Fitting a minibinder to a DUF1493 family protein

A phenylalanine sits between a tyrosine and a leucine on a loop of the target, a DUF1493 family protein from Enterobacterales. The site also includes several lysines and arginines, an acidic stretch of helix and another loop bearing a leucine.

Target sequence: MQNIEKEIIEFIDRDYNPRKYFLFGPKRPVTLDTRIRDDLKLVFEDNEELLQTYFHRWRVEPGNFEILDYFHPGYLGRKEPDPHKPLTIAMLVESAKAGRWLYE

The binder is a helical minibinder of 94 residues.

Starting sequence: GISEKLKKEVFEEAKKMVKEYLEDVYGKDYPKKYEEILLGIFELYLKEGLDYLEKRIDPDATEEEIRKKAYRELRKAYLQAVDNFELIVKELNQ

Backbone model:
């Protein structure tokens, strides 16, 4: 249980968490409350890659998961019309513990 | 690698994106200094992204595939630059 949480946080922090300032400064903390797109500033293709790796590596059955419920392909920060469903690291961790996607 | 034409195109698009952002957030009379700061940051992130891409280009990639990847790097650089710029502006105004 604890290993899954640590593994997912380390994966995201390593590959998807840029430094606060260009090439310098501290990284922002990556926690269970971190929102994958909004806090990590990920373009759609990065979100696809992250989730594809996540479902595969932690063997999570996708069930009803639909990426377009969480990410708009044209998102560039402020300009994307809301709404979208929030996606946090906690949601990834809990679904990995369950072996299946838990959210609608 | 990435053609000089494509690099030039992408950097010109970055300039347009900066003006659009600043007009949207700060209005048409936005401080000219903001354009200089944001574009400077954006061009640094963009250069880093394009240098990274150039080292990873599949030798069999078509020009259109390379173009799509360059524009992905442009969008990534944009999000990082805006985030960094807003932190700088917030600190300057405190």

All structures and effects on binding described here are computed predictions, not laboratory measurements.

At the start, the binder's second helix meets target Phe22 through Leu44, Tyr45 and Glu48. Its third helix runs past target Lys41, Val43, Glu45, Asp46 and Leu76, and its first reaches target Arg78. Mutations are always in the binder. Each variant is built on and compared with the reference, the best design so far, which is initially the starting design.

Could you say whether V25K/L79R/E91T is a favourable change for binding the target?

Result: No, it is predicted to be very unfavourable. In the reference, binder Leu79 lies against target Lys41, Val43 and Leu76, binder Glu91 hydrogen-bonds to target Tyr21, and binder Val25 has no consistent partner. The variant cannot be placed reliably on the target. Arginine plausibly suits a greasy patch beside a lysine poorly, but its effect cannot be separated from the other mutations.

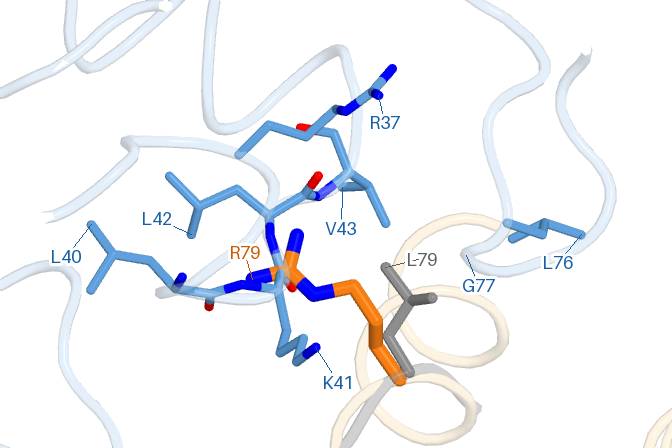
L79R is laid onto the reference pose near target Lys41, Val43 and Leu76, with the old side chain gray, the new one orange and target residues blue. Each close-up shows one of several predicted models, with close polar atoms joined by dashes; a bond that most other predictions lack is treated as absent in the text.

Does D24E/L44I/E48M help or hurt?

Result: It hurts predicted binding. Binder Asp24 forms a salt bridge with target Arg78 in the reference, while binder Leu44 and Glu48 touch target Phe22. The mutations lengthen the acid, move the leucine's branch point and remove a charge. With no dependable model of the new complex, it is unclear which matters.

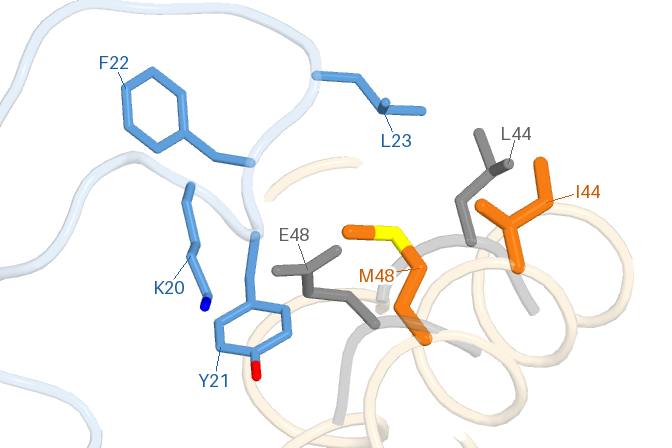
E48M and L44I are shown with target Tyr21, Phe22 and Leu23.

If the budget covers only variants that improve binding, does E48M alone qualify?

Result: It doesn't; predicted binding goes down. Methionine might seem a better neighbour than glutamate for the ring of target Phe22, yet the binder no longer settles into a clear position. The contacts do not explain the loss.

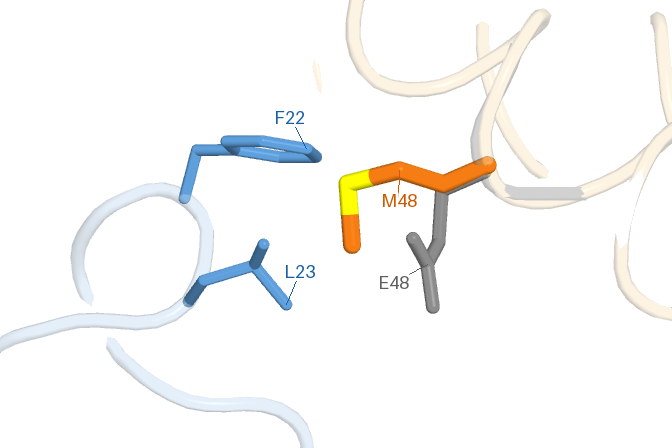
E48M is laid onto the reference pose beside target Phe22 and Leu23.

Does the E73M variant enhance binding to the target?

Result: Yes, it greatly enhances predicted binding and becomes the reference. Binder Glu73 has no lasting contact with the target, whereas Met73 rests against target Phe22. A flexible, nonpolar side chain probably shelters that ring in a way a carboxylate, which prefers water, cannot.

The surroundings shift too. Binder Glu48 moves from target Phe22 to Phe24, binder Tyr45 reaches target Tyr21, and binder Tyr52 meets target Leu23. This fuller hold on the loop seems to outweigh losing the salt bridge from binder Asp24 to target Arg78 and the contact of binder Leu79 with target Lys41.

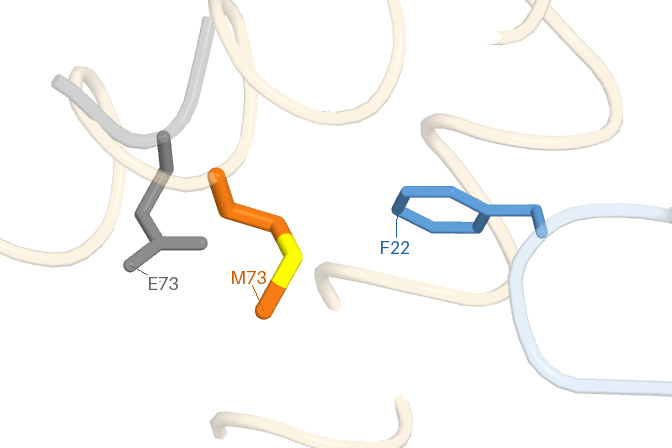
E73M is shown with target Phe22.

Is Y45F/R72Y/L87E a stronger or weaker binder than the reference?

Result: Stronger, by prediction, and all three mutations are carried forward. Binder Phe45 keeps the tyrosine's contacts with target Tyr21 and Phe22. Binder position 72 gives up salt bridges to target Asp46 and Glu49, but its new ring lies across target Val43, Glu45 and Asp46, with a hydrogen bond to Asp46. Binder Glu87 only grazes target Lys20, replacing a leucine that by now has no regular partner.

Elsewhere, binder Gln80 meets target Pro18 and trades a hydrogen bond with the backbone of target Lys20 for one with Leu40, while binder Lys76 loses its salt bridge to target Asp46. Tyrosine's mix of packing and hydrogen bonding at 72 is an appealing explanation, but no variant isolates it.

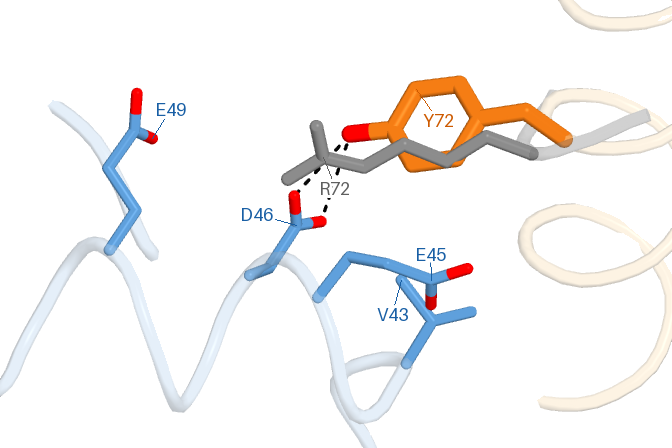
R72Y is shown with target Val43, Glu45, Asp46 and Glu49.

On this reference, will E48M let the binder engage the target more strongly?

Result: No, about as strongly in the model, so Glu48 stays. The glutamate touches target Leu23 and Phe24, and methionine touches Phe22 and Phe24 instead. Binder Gln80 also shifts its hydrogen bonding from the backbone of target Leu40 and Lys41 to that of Arg19. A mutation that hurts the starting design is neutral here, so its effect depends on the surrounding sequence.

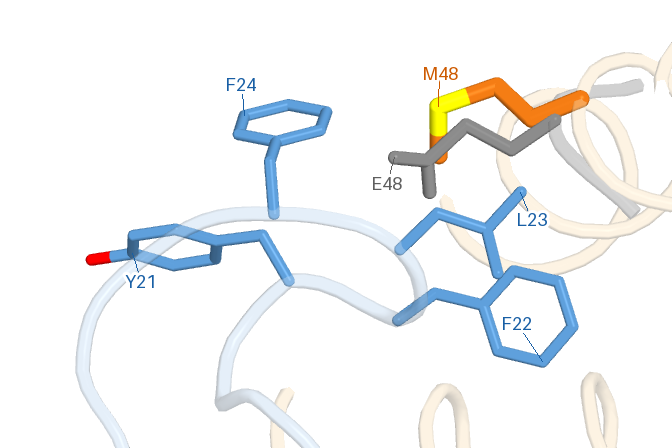
E48M is shown with target Phe22, Leu23 and Phe24.

Would you call E48F/Y78I/N84I a favourable change?

Result: No, it is predicted to be unfavourable. Binder Phe48 keeps contact with target Phe24 but not Leu23. Binder Ile78 still touches target Leu76 but lacks the tyrosine's hydrogen bond to its backbone. Binder Ile84 exchanges a hydrogen bond to the backbone of target Lys20 for contact with target Tyr21. Nonpolar contact apparently fails to repay the lost hydrogen bonds, though no single mutation can be blamed.

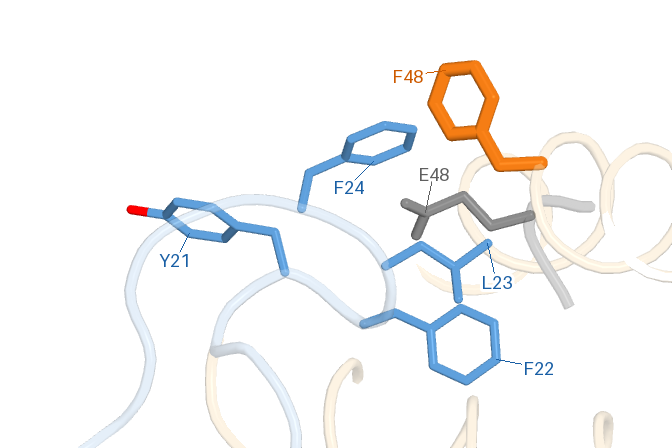
E48F is shown with target Phe22, Leu23 and Phe24.

Does Q80I/D83W/E87Y help or hurt?

Result: Neither, as far as the prediction goes. Binder Ile80 touches target Pro18, Phe22 and Lys41 but cannot make the glutamine's hydrogen bonds to the backbone of target Leu40 and Lys41. Binder Trp83 replaces a salt bridge to target Arg28 with broad contact over target Lys20, Arg28 and Lys41, and binder Tyr87 finds no regular partner. The added packing may roughly offset the polar losses.

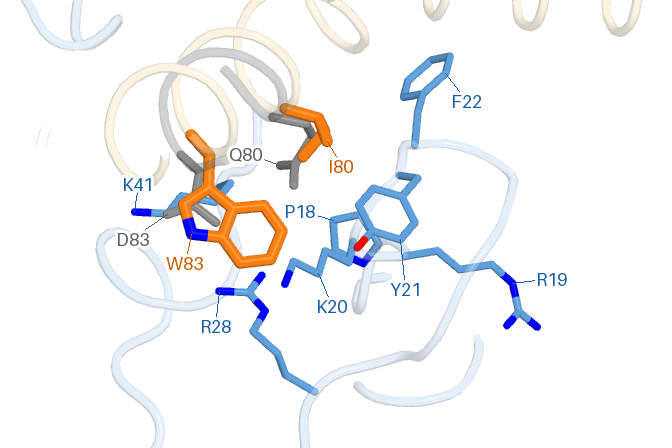
Q80I and D83W are shown with target Pro18, Lys20, Phe22, Arg28 and Lys41.

With room only for improvements, does E48M/Q80F/N84D qualify?

Result: It doesn't; computed binding falls sharply. Binder Met48 keeps the glutamate's neighbours. Binder Phe80 touches target Pro18, Lys20, Phe22 and Lys41 without the glutamine's hydrogen bonds, and binder Asp84 loses the bond to the backbone of target Lys20, merely brushing target Tyr21. Binder Met73 and Ala77 both lose target Phe22, which suggests that the combination pushes this ring out of its seat.

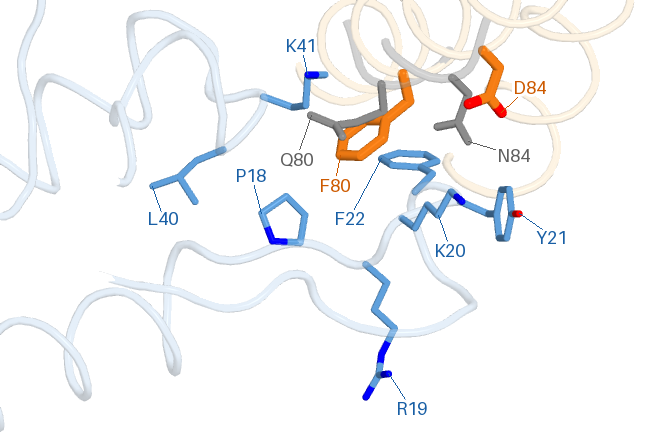
Q80F and N84D are shown with target Pro18, Lys20, Tyr21, Phe22 and Lys41.

Does the E48Y variant enhance binding?

Result: No, predicted binding is essentially unaltered. Binder Tyr48 lies against target Phe24 but gives up the glutamate's contact with target Leu23. Placing one aromatic ring beside another brings no automatic gain, perhaps because this position is at the rim of the interface.

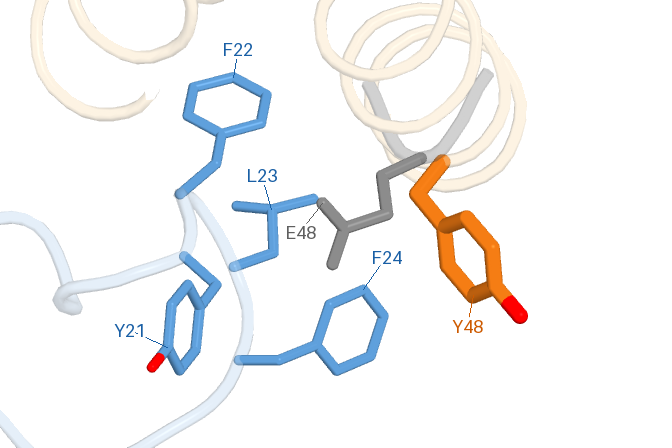
E48Y is shown with target Leu23 and Phe24.

Is Y72T/K76L/D83G stronger or weaker than the reference?

Result: Much weaker, by prediction. In the reference, binder Tyr72 covers target Val43 and bonds to Asp46, binder Lys76 lies along target Phe22 and Val43, and binder Asp83 pairs with target Arg28. Every replacement is shorter, and no trustworthy arrangement of the complex emerges. The third helix probably loses too much reach at once.

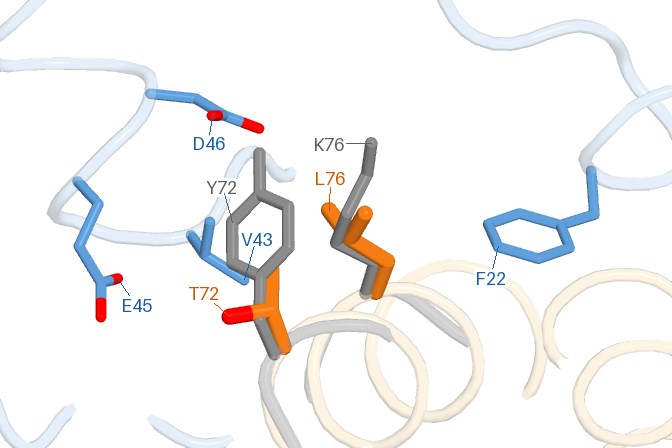
K76L and Y72T are laid onto the reference pose near target Phe22, Val43, Glu45 and Asp46.

Will F45I let the binder engage the target more strongly?

Result: No, far less strongly in the model. Binder Phe45 touches both target Tyr21 and Phe22, but isoleucine keeps only Tyr21. Binder Lys76, Ala77 and Gln80 also lose target Phe22, which now meets binder Tyr52. The ring at 45 appears to hold Phe22 against the third helix, a job that a shorter side chain branched near the backbone does poorly.

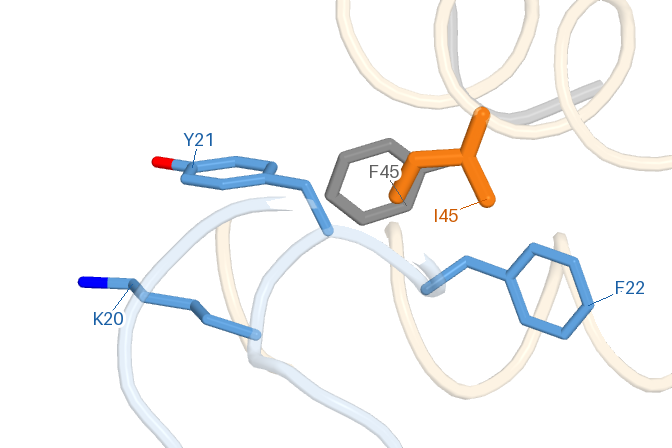
F45I is shown with target Lys20, Tyr21 and Phe22.

Is Y78N a favourable change for binding?

Result: No, it is predicted to be strongly unfavourable. Binder Tyr78 both leans on target Leu76 and hydrogen-bonds to its backbone. With asparagine, the binder's placement becomes uncertain. An amide can form hydrogen bonds, but this one is probably too short to reach and offers little surface to the leucine.

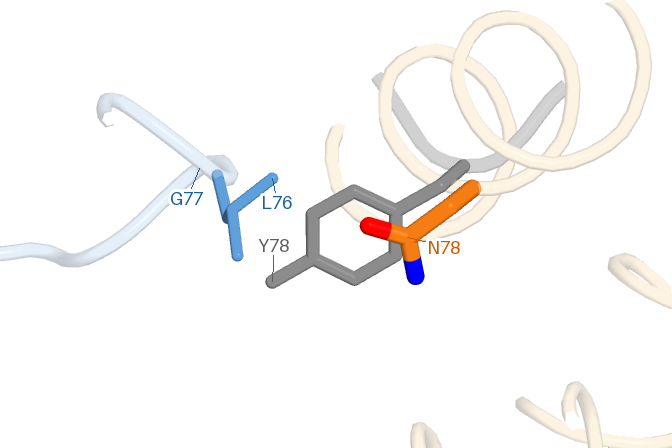
Y78N is shown with target Leu76 and Gly77.

Does F45L help or hurt?

Result: It hurts predicted binding, though less than F45I. Binder Leu45 retains both target Tyr21 and Phe22, but binder Gln80 loses its hydrogen bonds to the backbone of target Leu40 and Lys41. Leucine seems a partial substitute for the flat ring, with the difference in shape felt elsewhere in the interface.

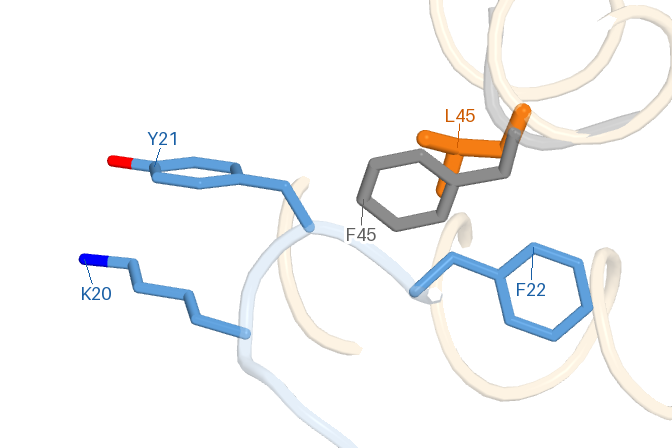
F45L is shown with target Lys20, Tyr21 and Phe22.

If only better binders make the budget, does V25E qualify?

Result: It doesn't; predicted binding is flat. Binder Val25 touches target Arg78, whereas glutamate only skims target Lys79. The acid forms no salt bridge with either, so placing opposite charges in the same neighbourhood appears insufficient.

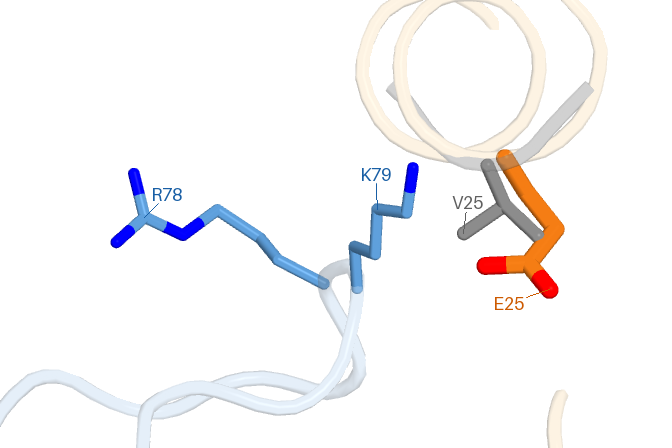
V25E is shown with target Arg78 and Lys79.

Does the L79H variant enhance binding?

Result: No, modelled binding is about the same. Binder His79 preserves the leucine's contacts with target Val43 and Leu76 and hydrogen-bonds to the backbone of target Lys41. Binder Gln80, however, lets go of target Pro18, Leu40 and Lys41 and bonds to the backbone of target Arg19. The gains and losses plausibly cancel.

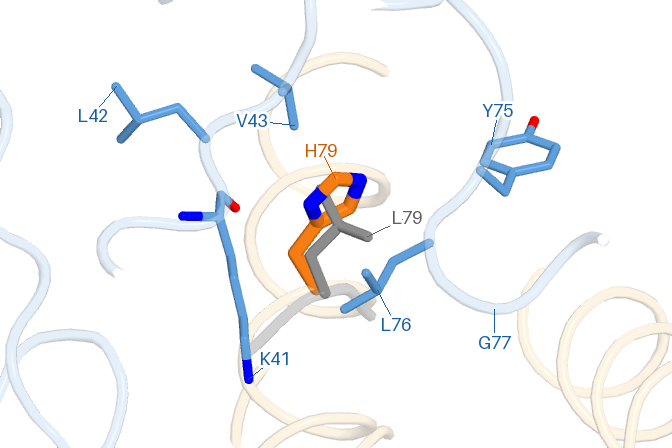
L79H is shown with target Lys41, Val43 and Leu76.

Is Y52F/Y78D/D83S a stronger or weaker binder than the reference?

Result: Far weaker, by prediction. The mutations alter the side chain that meets target Leu23, remove the ring on target Leu76 and take away the charge paired with target Arg28. No reliable complex is obtained. Given Y78N, losing binder Tyr78 could be enough, although the other mutations may contribute.

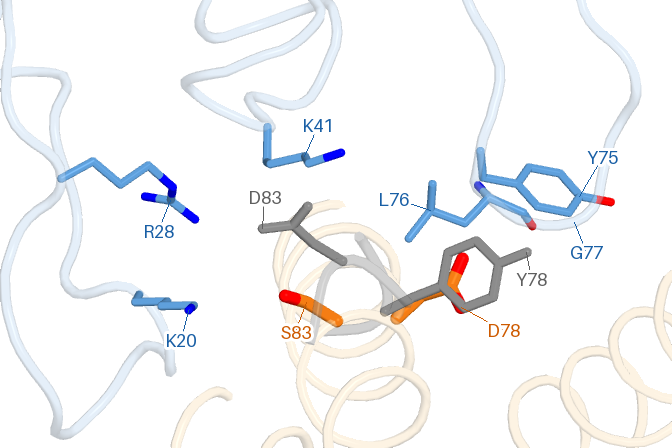
Y78D and D83S are shown with target Arg28, Lys41 and Leu76.

Will D83H let the binder engage the target more strongly?

Result: Yes, more strongly in the model, and it becomes the reference. Binder Asp83 pairs with target Arg28 and touches Lys41. Histidine gives up that salt bridge but lies against both residues and target Asp39. Meanwhile, binder Glu87 forms a salt bridge with target Arg28, and binder Glu86 with target Lys41. The ring probably suits the neighbourhood of target Asp39 better than another acid does, while the glutamates take over the charge pairing.

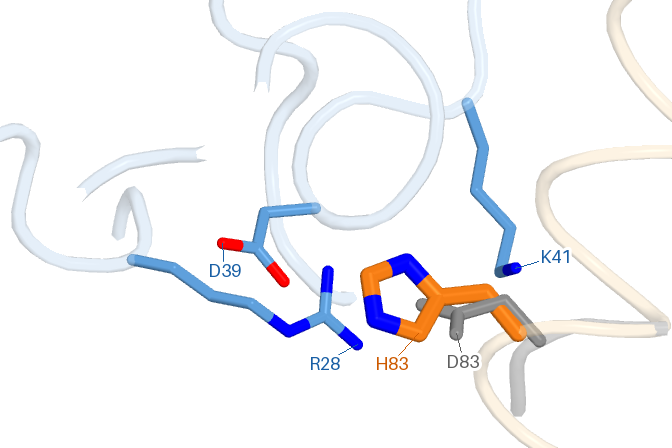
D83H is shown with target Arg28, Asp39 and Lys41.

Could you say whether F45D is a favourable change?

Result: No, it is predicted to be highly unfavourable. Binder Asp45 loses target Tyr21 and scarcely reaches Phe22. Binder Met73, Tyr52 and Glu48 also part from target Phe22, Leu23 and Phe24, respectively. A small, charged side chain likely leaves the hydrophobic loop unsupported, and a regained salt bridge from binder Lys76 to target Asp46 does not compensate.

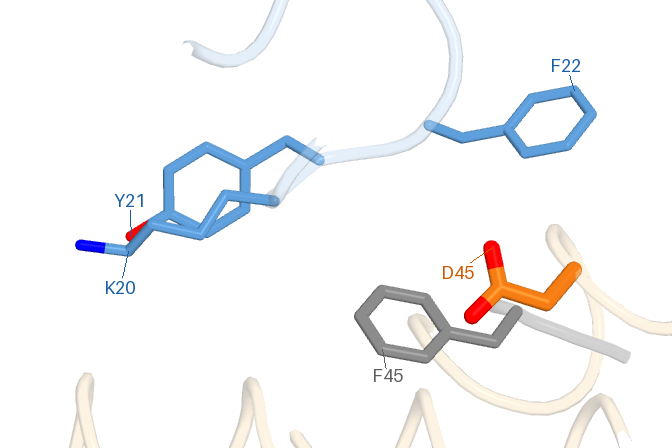
F45D is shown with target Lys20, Tyr21 and Phe22.

The best design overall carries Y45F/R72Y/E73M/D83H/L87E. It is predicted to bind far better than the start, and its interface is modelled with confidence.

Final sequence: GISEKLKKEVFEEAKKMVKEYLEDVYGKDYPKKYEEILLGIFELFLKEGLDYLEKRIDPDATEEEIRKKAYYMLRKAYLQAVHNFEEIVKELNQ

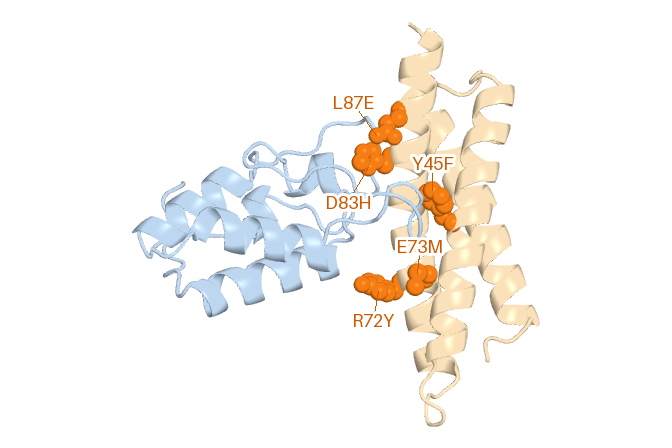
The whole final complex is shown with the target pale blue, the binder pale orange and the side chains that differ from the start as orange spheres.

The predictions favour a binder that encloses target Phe22, with an aromatic ring at binder position 45 and methionine at 73, supported by Lys76, Ala77 and Gln80. They also favour tyrosine at binder position 78, which reaches both the side chain and the backbone of target Leu76. Binder position 79 can cover target Val43 and Leu76 with either leucine or histidine.

Around this core, the favoured arrangement has binder His83 against target Arg28, Asp39 and Lys41, with binder Glu86 and Glu87 pairing with the positive charges. Binder Tyr72 bonds to target Asp46, and binder Gln80 and Asn84 bond to the target's backbone, although these three are only ever varied alongside other positions.

The changes to avoid, by these predictions, are aliphatic or acidic replacements at binder position 45, short polar residues at 78, and shortening several contact residues of the third helix together. Extra hydrophobic bulk at 48 and an acid at 25 bring no expected gain.